Q: The target is a DNA binding HTH domain-containing protein, or possibly one domain of it: MIKVNELRGIIAKNGLTQSQVARKLDIVPQTFYEKMKKGIFGSDEISVMIKELHIENPMDIFFADDVT

The starting binder is an antibody Fv: VH: EVQLVESGGGLVQPGGSLRLSCAASGFTFSDYHMNWVRQAPGKGLEWVGEISPSRKSSTTHYAESVKGRFTISRDDSKNSLYLQMNSLKTEDTAVYYCARLDTEPRRPSGGDDGFDPWGQGTTVTVSS VL: DIVMTQTPLSLSVTPGQPASISCKSSQSLENFDGYNDLNWVLQKPGQSPQRLIYEVSNRASGVPDRFSGSGSGTDFTLKISRVEAEDVGVYYCMQYYKGYTFGQGTKLEIK

Backbone model:
């Protein structure tokens, strides 16, 4: 599933706050925080995060389980 | 330098319409959420609405007090934000500010979410 | 639907003395990492608003170090250690956790 702690580190590495990432996903910060707690994001949201956060190995973060 | 300049304010009767403009310069306008905030005479600040960057289909959100009457749009080729105000009421009388939602990446600490910059405002007076 | 309540609504301060403004939210503004989605905005007389403090305690560019913010959850404070004449204006807290809501404002005047 999603490795939320690694995603938190990547957000910080990009110099962004979680609320700023929520804006990039076009959702309110509260919704983003709920999704982080659950470890569940839609495919469109994952695509935006890969691009905006410059994620080099997205399979290790977003698709760690049997979701191919 | 980063600037926002509002225009289009004026006197209008209740039930009338008015279109405000906000000219942006000094930044890549198309990358930013843009907002309208108003301030009635002698009162505090009230958020009116926002529009997302155009690459995300320019989604809009509005305060309940203006929903269905106001429409926010943007034209990235002209670096311009617009507020179309219809069915105006006397309680819409205010100074209207445009504001950029600052989502610029920051070094290790303190990316911020807030309005920076604000324009100088344009005055809308709704009265008979 | 998050209501922001400021106290006091008006403050008259002798130059050189401290000032303190309280802001309370109707629900927690705390994110997943323990940061809080709260800013402070200043509107000087005759001017448009300007960002003062972001994310509770971080001063915006050009803001003197006599301004400080603190708090978490639902309770936040803006402090000015020594008020100067240029500090007059109306101070607003603003939440961005869910939509955008401003407090009523606190008018700071020099006594």
């Amino acid at each position: 599933m999603i490795k939320v702690n690694e995603l938190r580190g990547i957000i910080a590495k990009n110099g962004l706050t979680q609320s700023q990432v929520a804006r990039k996903l076009d959702i309110v910060p509260q919704t983003f925080y709920e999704k982080m707690k659950k470890g569940i994001f839609g495919s469109d949201e994952i695509s935006v995060m890969i691009k905006e956060l410059h994620i080099e190995n997205p399979m290790d973060i977003f698709f760690a389980d049997d979701v191919t | 330098e980063v600037q926002l300049v509002e225009s289009g304010g004026g006197l209008v009767q209740p039930g009338g319409s008015l279109r405000l403009s906000c000219a942006a310069s000094g930044f890549t306008f198309s990358d930013y959420h843009m907002n309208w905030v108003r301030q009635a005479p002698g009162k505090g600040l009230e958020w009116v609405g926002e529009i997302s960057p155009s690459r995300k289909s320019s989604t809009t959100h509005y305060a309940e007090s203006v929903k269905g009457r106001f429409t926010i749009s943007r034209d990235d080729s002209k670096n311009s934000l617009y507020l179309q105000m219809n069915s105006l009421k006397t309680e819409d009388t205010a100074v209207y500010y445009c504001a950029r939602l600052d989502t610029e990446p920051r070094r290790p600490s303190g990316g911020d979410d807030g309005f920076d910059p604000w324009g100088q405002g344009t005055t809308v007076t709704v009265s008979s | 639907d998050i209501v922001m309540t400021q106290t006091p609504l008006s403050l008259s301060v002798t130059p050189g003395q401290p000032a303190s403004i309280s802001c309370k939210s109707s629900q927690s503004l705390e994110n997943f990492d323990g940061y809080n989605d709260l800013n402070w905005v200043l509107q000087k007389p005759g001017q448009s608003p300007q960002r003062l403090i972001y994310e509770v305690s971080n001063r915006a560019s050009g803001v003197p170090d006599r301004f400080s913010g603190s708090g978490s959850g639902t309770d936040f404070t803006l402090k000015i250690s020594r008020v100067e004449a240029e500090d007059v204006g109306v101070y607003y807290c603003m939440q961005y956790y869910k939509g955008y809501t401003f407090g009523q404002g606190t008018k700071l005047e020099i006594k």

How does it sit on the target?

A: Every structure and outcome here comes from computation, not from laboratory measurement. H: and L: mark the binder's heavy and light chains, numbered sequentially along each; unprefixed residues are the target's.

H:Asp113 forms a salt bridge with target Arg23, and H:Thr59 hydrogen-bonds to Asp26. In the light chain, L:Phe32 lies against Val4, Arg8 and Lys37, L:Asp33 pairs with Arg8, and L:Asn31, L:Asp37 and L:Tyr97 gather around Tyr33.

Q: The first mutant has isoleucine in place of H:Leu101, which rests on Arg23 from CDR-H3, and leucine in place of L:Gly99, which grazes Val28 from CDR-L3. Does that leave binding intact?

A: Yes, and predicted binding improves, so this becomes the parent sequence. L:Leu99 settles against Val28, while H:Ile101 only brushes Arg23. H:Arg107 gains contacts with Gly15 and Thr17, and L:Phe32 a backbone hydrogen bond with Gln18. Covering the hydrophobic valine plausibly helps, though neither edit is tested alone.

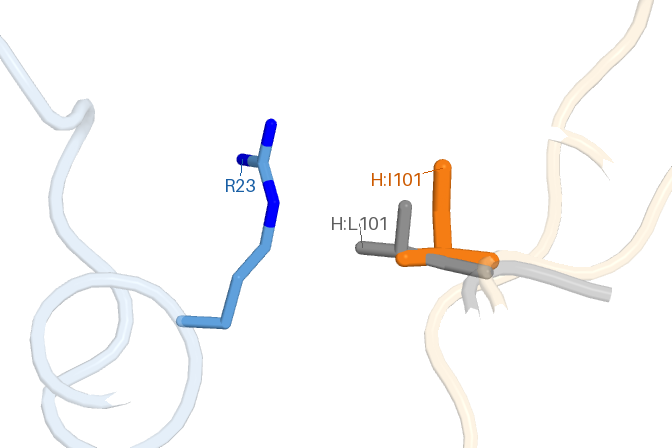
Isoleucine in place of H:Leu101 beside Arg23, with the old side chain gray, the new one orange and the target blue. In every panel, a dashed line is a polar contact in that particular model; the description keeps to bonds found in a majority of the models.

Q: H:Ser52 in CDR-H2 hydrogen-bonds to Asp26, and H:Gly111 in CDR-H3 skims Thr17 and Gln20. Would threonine in place of H:Ser52 and arginine in place of H:Gly111 hurt?

A: Yes, they're predicted to hurt badly, and no reliable pose emerges. Arginine may not fit where glycine does, or threonine's methyl may disturb the bond to Asp26.

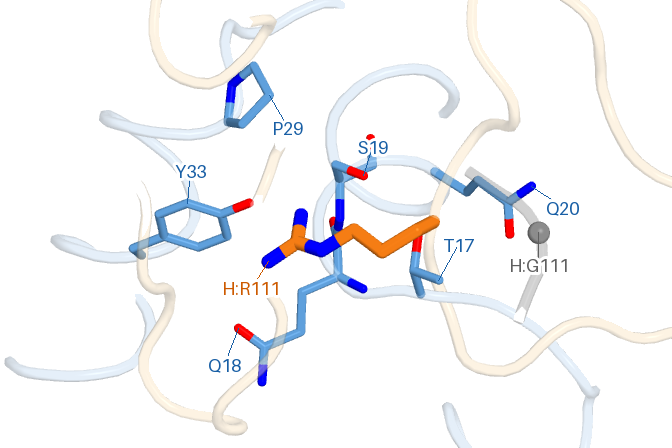
Arginine in place of H:Gly111, overlaid on the parent's pose near Thr17, Gln18, Ser19 and Gln20.

Q: In CDR-L1, L:Asn31 touches Tyr33, while L:Phe32 covers Val4, Arg8, Met36 and Lys37. True or false: aspartate in place of L:Asn31 and tyrosine in place of L:Phe32 change binding very little.

A: False; modelled binding improves, and both edits join the parent sequence. L:Tyr32 keeps the old ring's contacts. L:Asp31 now touches Gln18 as well as Tyr33, while L:Asp33 stops packing against Gln18. Extra negative charge may suit a patch bearing Arg8 and Lys37.

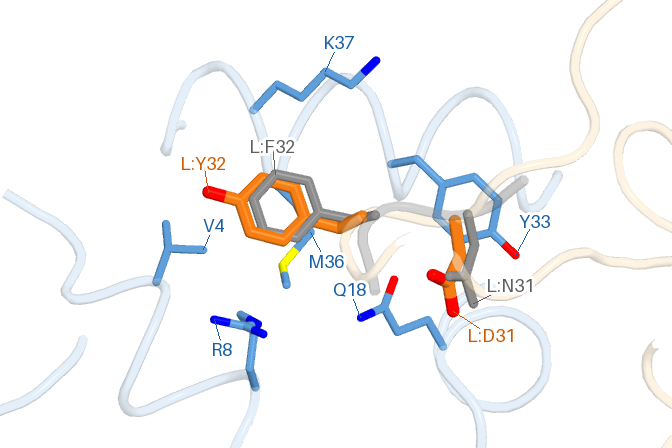
Aspartate in place of L:Asn31 and tyrosine in place of L:Phe32, with Val4, Arg8, Gln18, Tyr33, Met36 and Lys37.

Q: Next is arginine in place of H:Ser109, a CDR-H3 residue with no lasting contact, and tyrosine in place of L:Asp37, which presses against Tyr33 from CDR-L1 and hydrogen-bonds to it. Is binding left intact?

A: No, predicted binding is severely impaired, and the binder cannot be placed with confidence. A bulky ring probably crowds the spot where the short aspartate meets Tyr33, though the arginine could contribute.

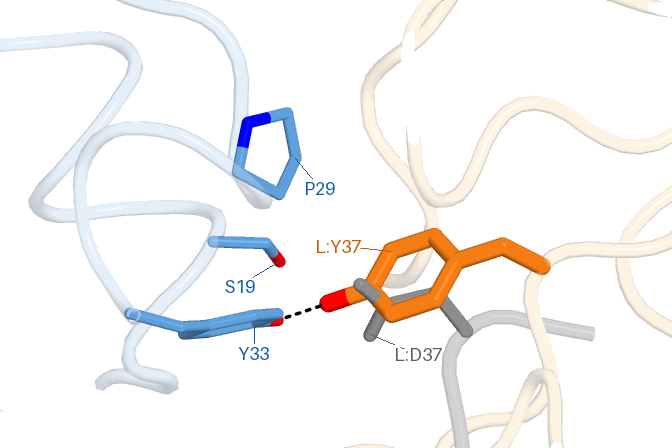
Tyrosine in place of L:Asp37, with Ser19, Pro29 and Tyr33.

Q: H:Asp112 in CDR-H3 now just grazes Gln20, and L:Lys98 in CDR-L3 leans on Gln30. Would glutamine in place of H:Asp112 and serine in place of L:Lys98 hurt?

A: No, they're expected to help, actually, and both enter the parent sequence. H:Gln112 remains marginal, but L:Ser98 keeps the Gln30 contact and adds a hydrogen bond. That small hydroxyl meeting the glutamine is the likeliest explanation, though it isn't isolated.

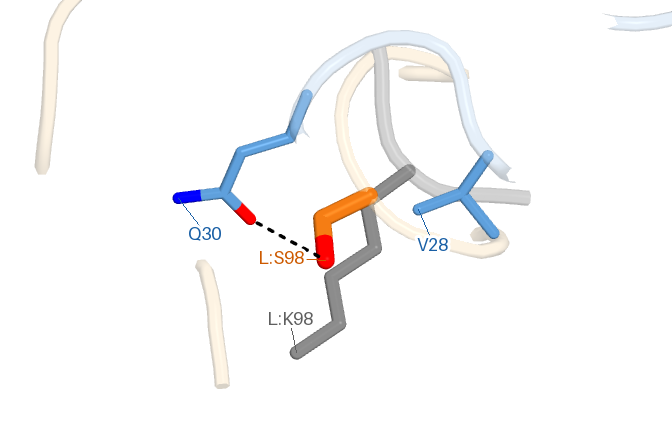
Serine in place of L:Lys98, with Val28 and Gln30.

Q: H:Glu50 in CDR-H2 forms a salt bridge with Arg23. L:Tyr97 in CDR-L3 lies on Gln30 and Tyr33, bonding backbone to backbone with Gln30. True or false: aspartate in place of H:Glu50 and lysine in place of L:Tyr97 change little.

A: False; computed binding deteriorates, so the parent sequence stands. L:Lys97 keeps those contacts, but the salt bridge disappears and H:Arg107 leaves Gly15. Aspartate, one carbon shorter than glutamate, probably cannot reach Arg23.

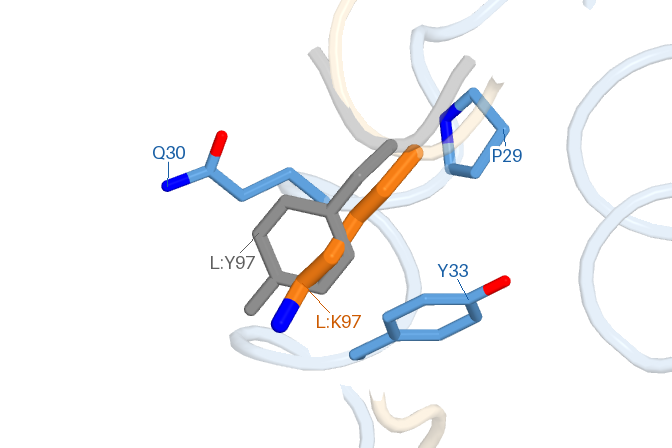
Lysine in place of L:Tyr97, with Pro29, Gln30 and Tyr33.

Q: Take phenylalanine in place of L:Tyr32, on the patch around Val4 and Met36, and aspartate in place of L:Ser98, which bonds to Gln30. Does binding hold?

A: No, it's predicted to weaken. L:Phe32 makes the same contacts as tyrosine, whereas L:Asp98 loses the hydrogen bond and only skims Val28 and Gln30. That points toward the loss of serine, without excluding a role for tyrosine's hydroxyl.

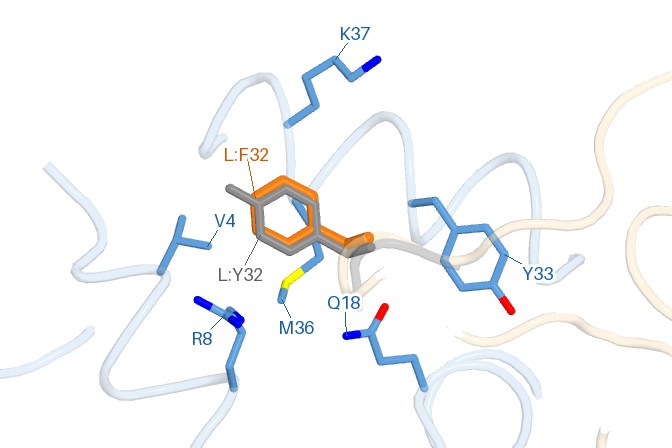
Phenylalanine in place of L:Tyr32, with Val4, Arg8, Met36 and Lys37.

Q: In CDR-H3, H:Thr103 lightly touches Gln20 and Arg23, and H:Glu104 has a backbone hydrogen bond with Gln20. Would tyrosine in place of H:Thr103 and asparagine in place of H:Glu104 hurt?

A: Yes, they're predicted to hurt. H:Tyr103 sits more fully against Gln20 and Arg23, but H:Asn104 has no stable contact and H:Arg107 comes off Gly15. The loop may shift to accommodate the ring, losing more than it gains.

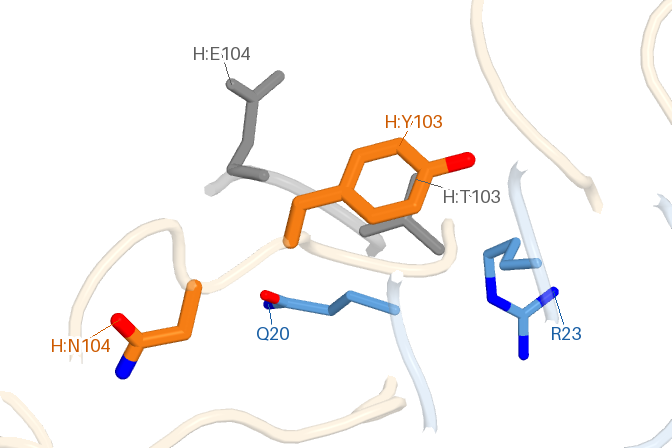
Tyrosine in place of H:Thr103 and asparagine in place of H:Glu104, with Gln20 and Arg23.

Q: Along that loop, H:Pro105 rests on Leu16 and H:Arg107 on Gly15. True or false: tyrosine in place of H:Pro105 and phenylalanine in place of H:Arg107 make little difference.

A: False; modelled binding declines. H:Tyr105 meets Gly15 instead of Leu16, and H:Phe107 scarcely reaches Ala12 and Gly15, although H:Arg106 picks up Thr17. Proline's rigidity may help shape the loop for this surface.

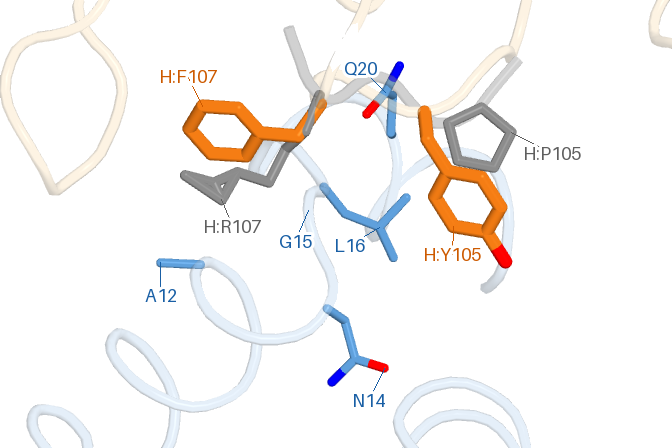
Tyrosine in place of H:Pro105 and phenylalanine in place of H:Arg107, with Ala12, Gly15 and Leu16.

Q: Consider tyrosine in place of H:Glu104, with its backbone bond to Gln20, and leucine in place of L:Glu55, which brushes Thr17 from CDR-L2. Do they leave binding intact?

A: No, they impair predicted binding. The backbone bond survives and L:Leu55 nestles against Thr17, while H:Arg107 loses Gly15. The contacts don't clearly explain the result; removing two negative charges might matter.

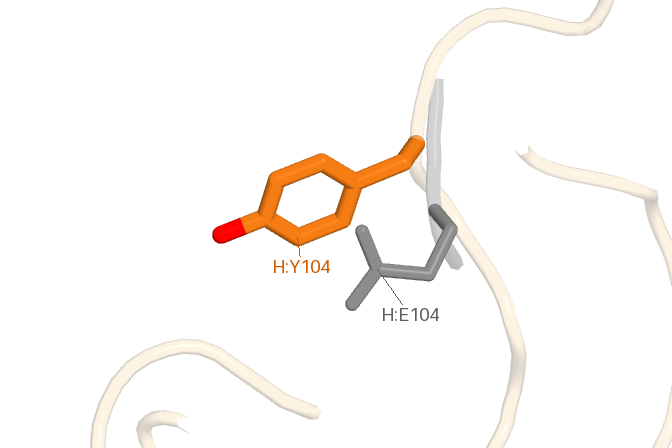
Tyrosine in place of H:Glu104, with no target residue near enough to draw.

Q: H:Gln112 hardly meets Gln20, and L:Asp37 bonds to Tyr33. Would asparagine in place of H:Gln112 and threonine in place of L:Asp37 hurt?

A: Yes, the predicted loss is large. H:Asn112 stays peripheral, and L:Thr37 still touches Tyr33 but without the hydrogen bond. That bond is the main suspect, since a carboxylate is a good acceptor for a tyrosine hydroxyl.

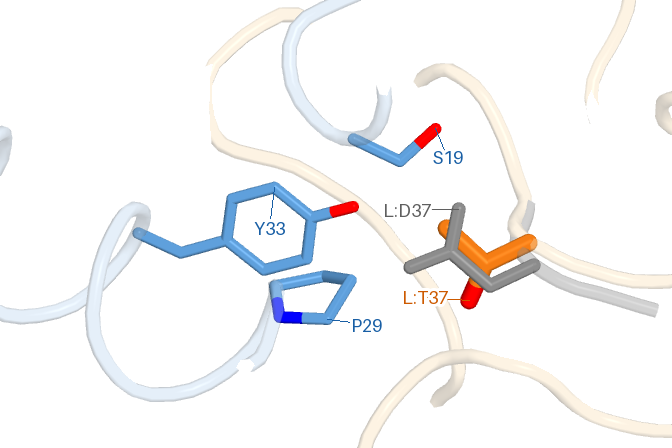
Threonine in place of L:Asp37, with Ser19, Pro29 and Tyr33.

Q: Now tyrosine in place of H:Glu104, Gln20's partner, comes with glutamate in place of L:Tyr32, which spans Val4, Arg8, Met36 and Lys37. True or false: binding changes very little.

A: False; it's predicted to deteriorate. L:Glu32 retains only Lys37, and H:Tyr104 makes no consistent contact. L:Tyr35 gains Thr17, but packing is lost between L:Asp31 and Gln18 and between L:Asp37 and Tyr33. Despite its positive charges, this patch seems to prefer a broad ring to an acid.

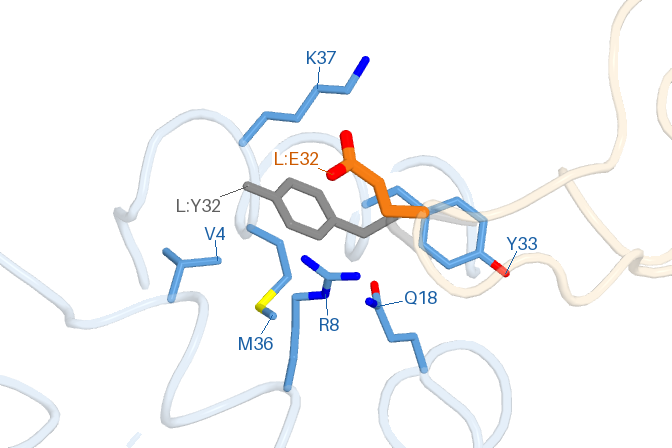
Glutamate in place of L:Tyr32, with Val4, Arg8, Met36 and Lys37.

Q: What about leucine in place of H:Thr103, at the fringe of Gln20 and Arg23, with phenylalanine in place of L:Asp37, the hydrogen-bond partner of Tyr33? Does binding survive intact?

A: No, computed binding falls sharply, leaving no trustworthy pose. Phenylalanine adds bulk and cannot make that hydrogen bond, a likely cause, though leucine's share is unknown.

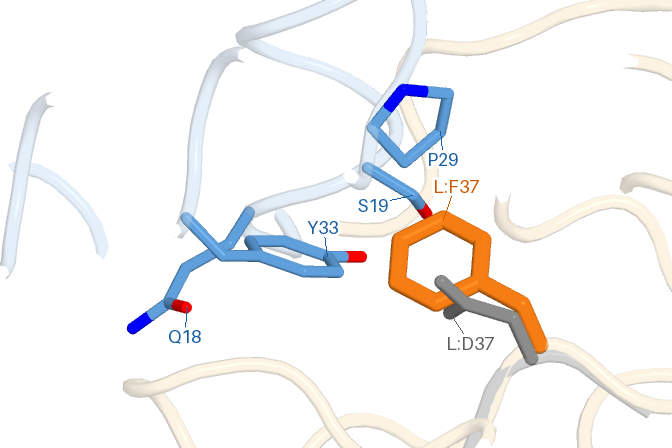
Phenylalanine in place of L:Asp37, overlaid on the parent's pose near Gln18, Ser19, Pro29 and Tyr33.

Q: L:Asp37 and L:Tyr97 both touch Tyr33, and the latter also holds Gln30. Would asparagine in place of L:Asp37 and valine in place of L:Tyr97 hurt?

A: Yes, they're expected to hurt. Both positions keep their contacts, including the hydrogen bond to Tyr33, but L:Ser98 loses its bond to Gln30. Preserving the Tyr33 bond may explain why this loss is milder than with the other L:Asp37 replacements.

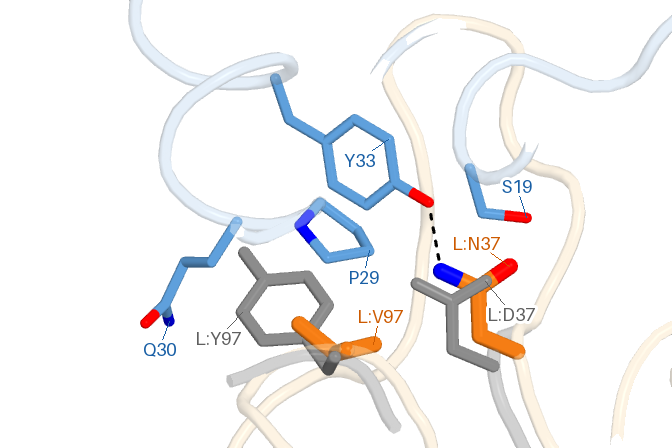
Asparagine in place of L:Asp37 and valine in place of L:Tyr97, with Ser19, Pro29, Gln30 and Tyr33.

Q: True or false: asparagine in place of H:Ser52, which bonds to Asp26, and glutamate in place of L:Tyr97, which lies on Gln30 and Tyr33, change little.

A: False; predicted binding deteriorates greatly, with no dependable pose to inspect. Both mutants that enlarge H:Ser52 fare very poorly, suggesting tight space by Asp26, but trading a ring for an acid could also be costly.

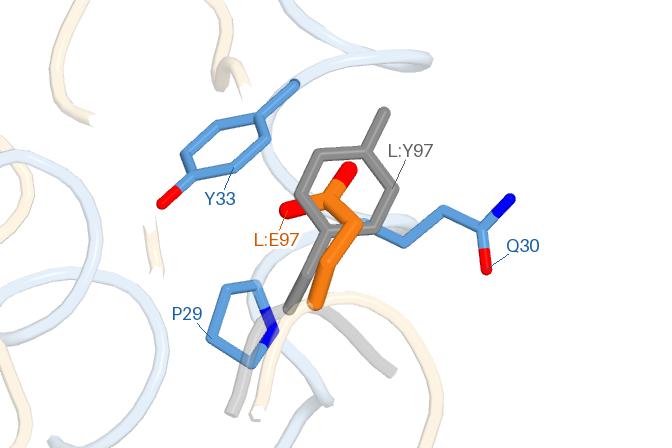
Glutamate in place of L:Tyr97, overlaid on the parent's pose near Pro29, Gln30 and Tyr33.

Q: Which design comes out best overall?

A: The fifth mutant, carrying H:Ile101, H:Gln112, L:Asp31, L:Tyr32, L:Ser98 and L:Leu99. Its interface is confidently modelled, and its predicted binding is far better than the starting design's. Its sequence is: VH: EVQLVESGGGLVQPGGSLRLSCAASGFTFSDYHMNWVRQAPGKGLEWVGEISPSRKSSTTHYAESVKGRFTISRDDSKNSLYLQMNSLKTEDTAVYYCARIDTEPRRPSGGQDGFDPWGQGTTVTVSS VL: DIVMTQTPLSLSVTPGQPASISCKSSQSLEDYDGYNDLNWVLQKPGQSPQRLIYEVSNRASGVPDRFSGSGSGTDFTLKISRVEAEDVGVYYCMQYYSLYTFGQGTKLEIK

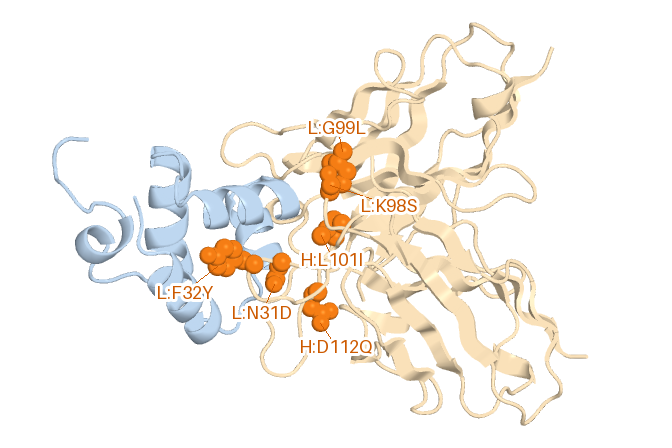
The final complex, with the target pale blue, the binder pale orange and side chains that differ from the start as orange spheres.

Q: What does this target want from a binder?

A: Because the edits come in pairs, single-position preferences are inferences. In the light chain, the predictions favor a short hydrogen-bond acceptor, L:Asp37, facing target Tyr33, and an aromatic ring, L:Tyr32, across Val4, Arg8, Met36 and Lys37, flanked by the acids L:Asp31 and L:Asp33. They also favor aromatic L:Tyr97 and small, polar L:Ser98 at Gln30, with hydrophobic L:Leu99 on Val28.

In the heavy chain, they favor acids that reach Arg23, namely H:Glu50 and H:Asp113, and the compact hydroxyl of H:Ser52 at Asp26. H:Glu104, H:Pro105 and H:Arg107 are best kept against Gln20, Leu16 and Gly15.

They disfavor shortening H:Glu50, enlarging H:Ser52, adding rings at the CDR-H3 positions tried and, most consistently, replacing L:Asp37, especially with anything that gives up its hydrogen bond to Tyr33.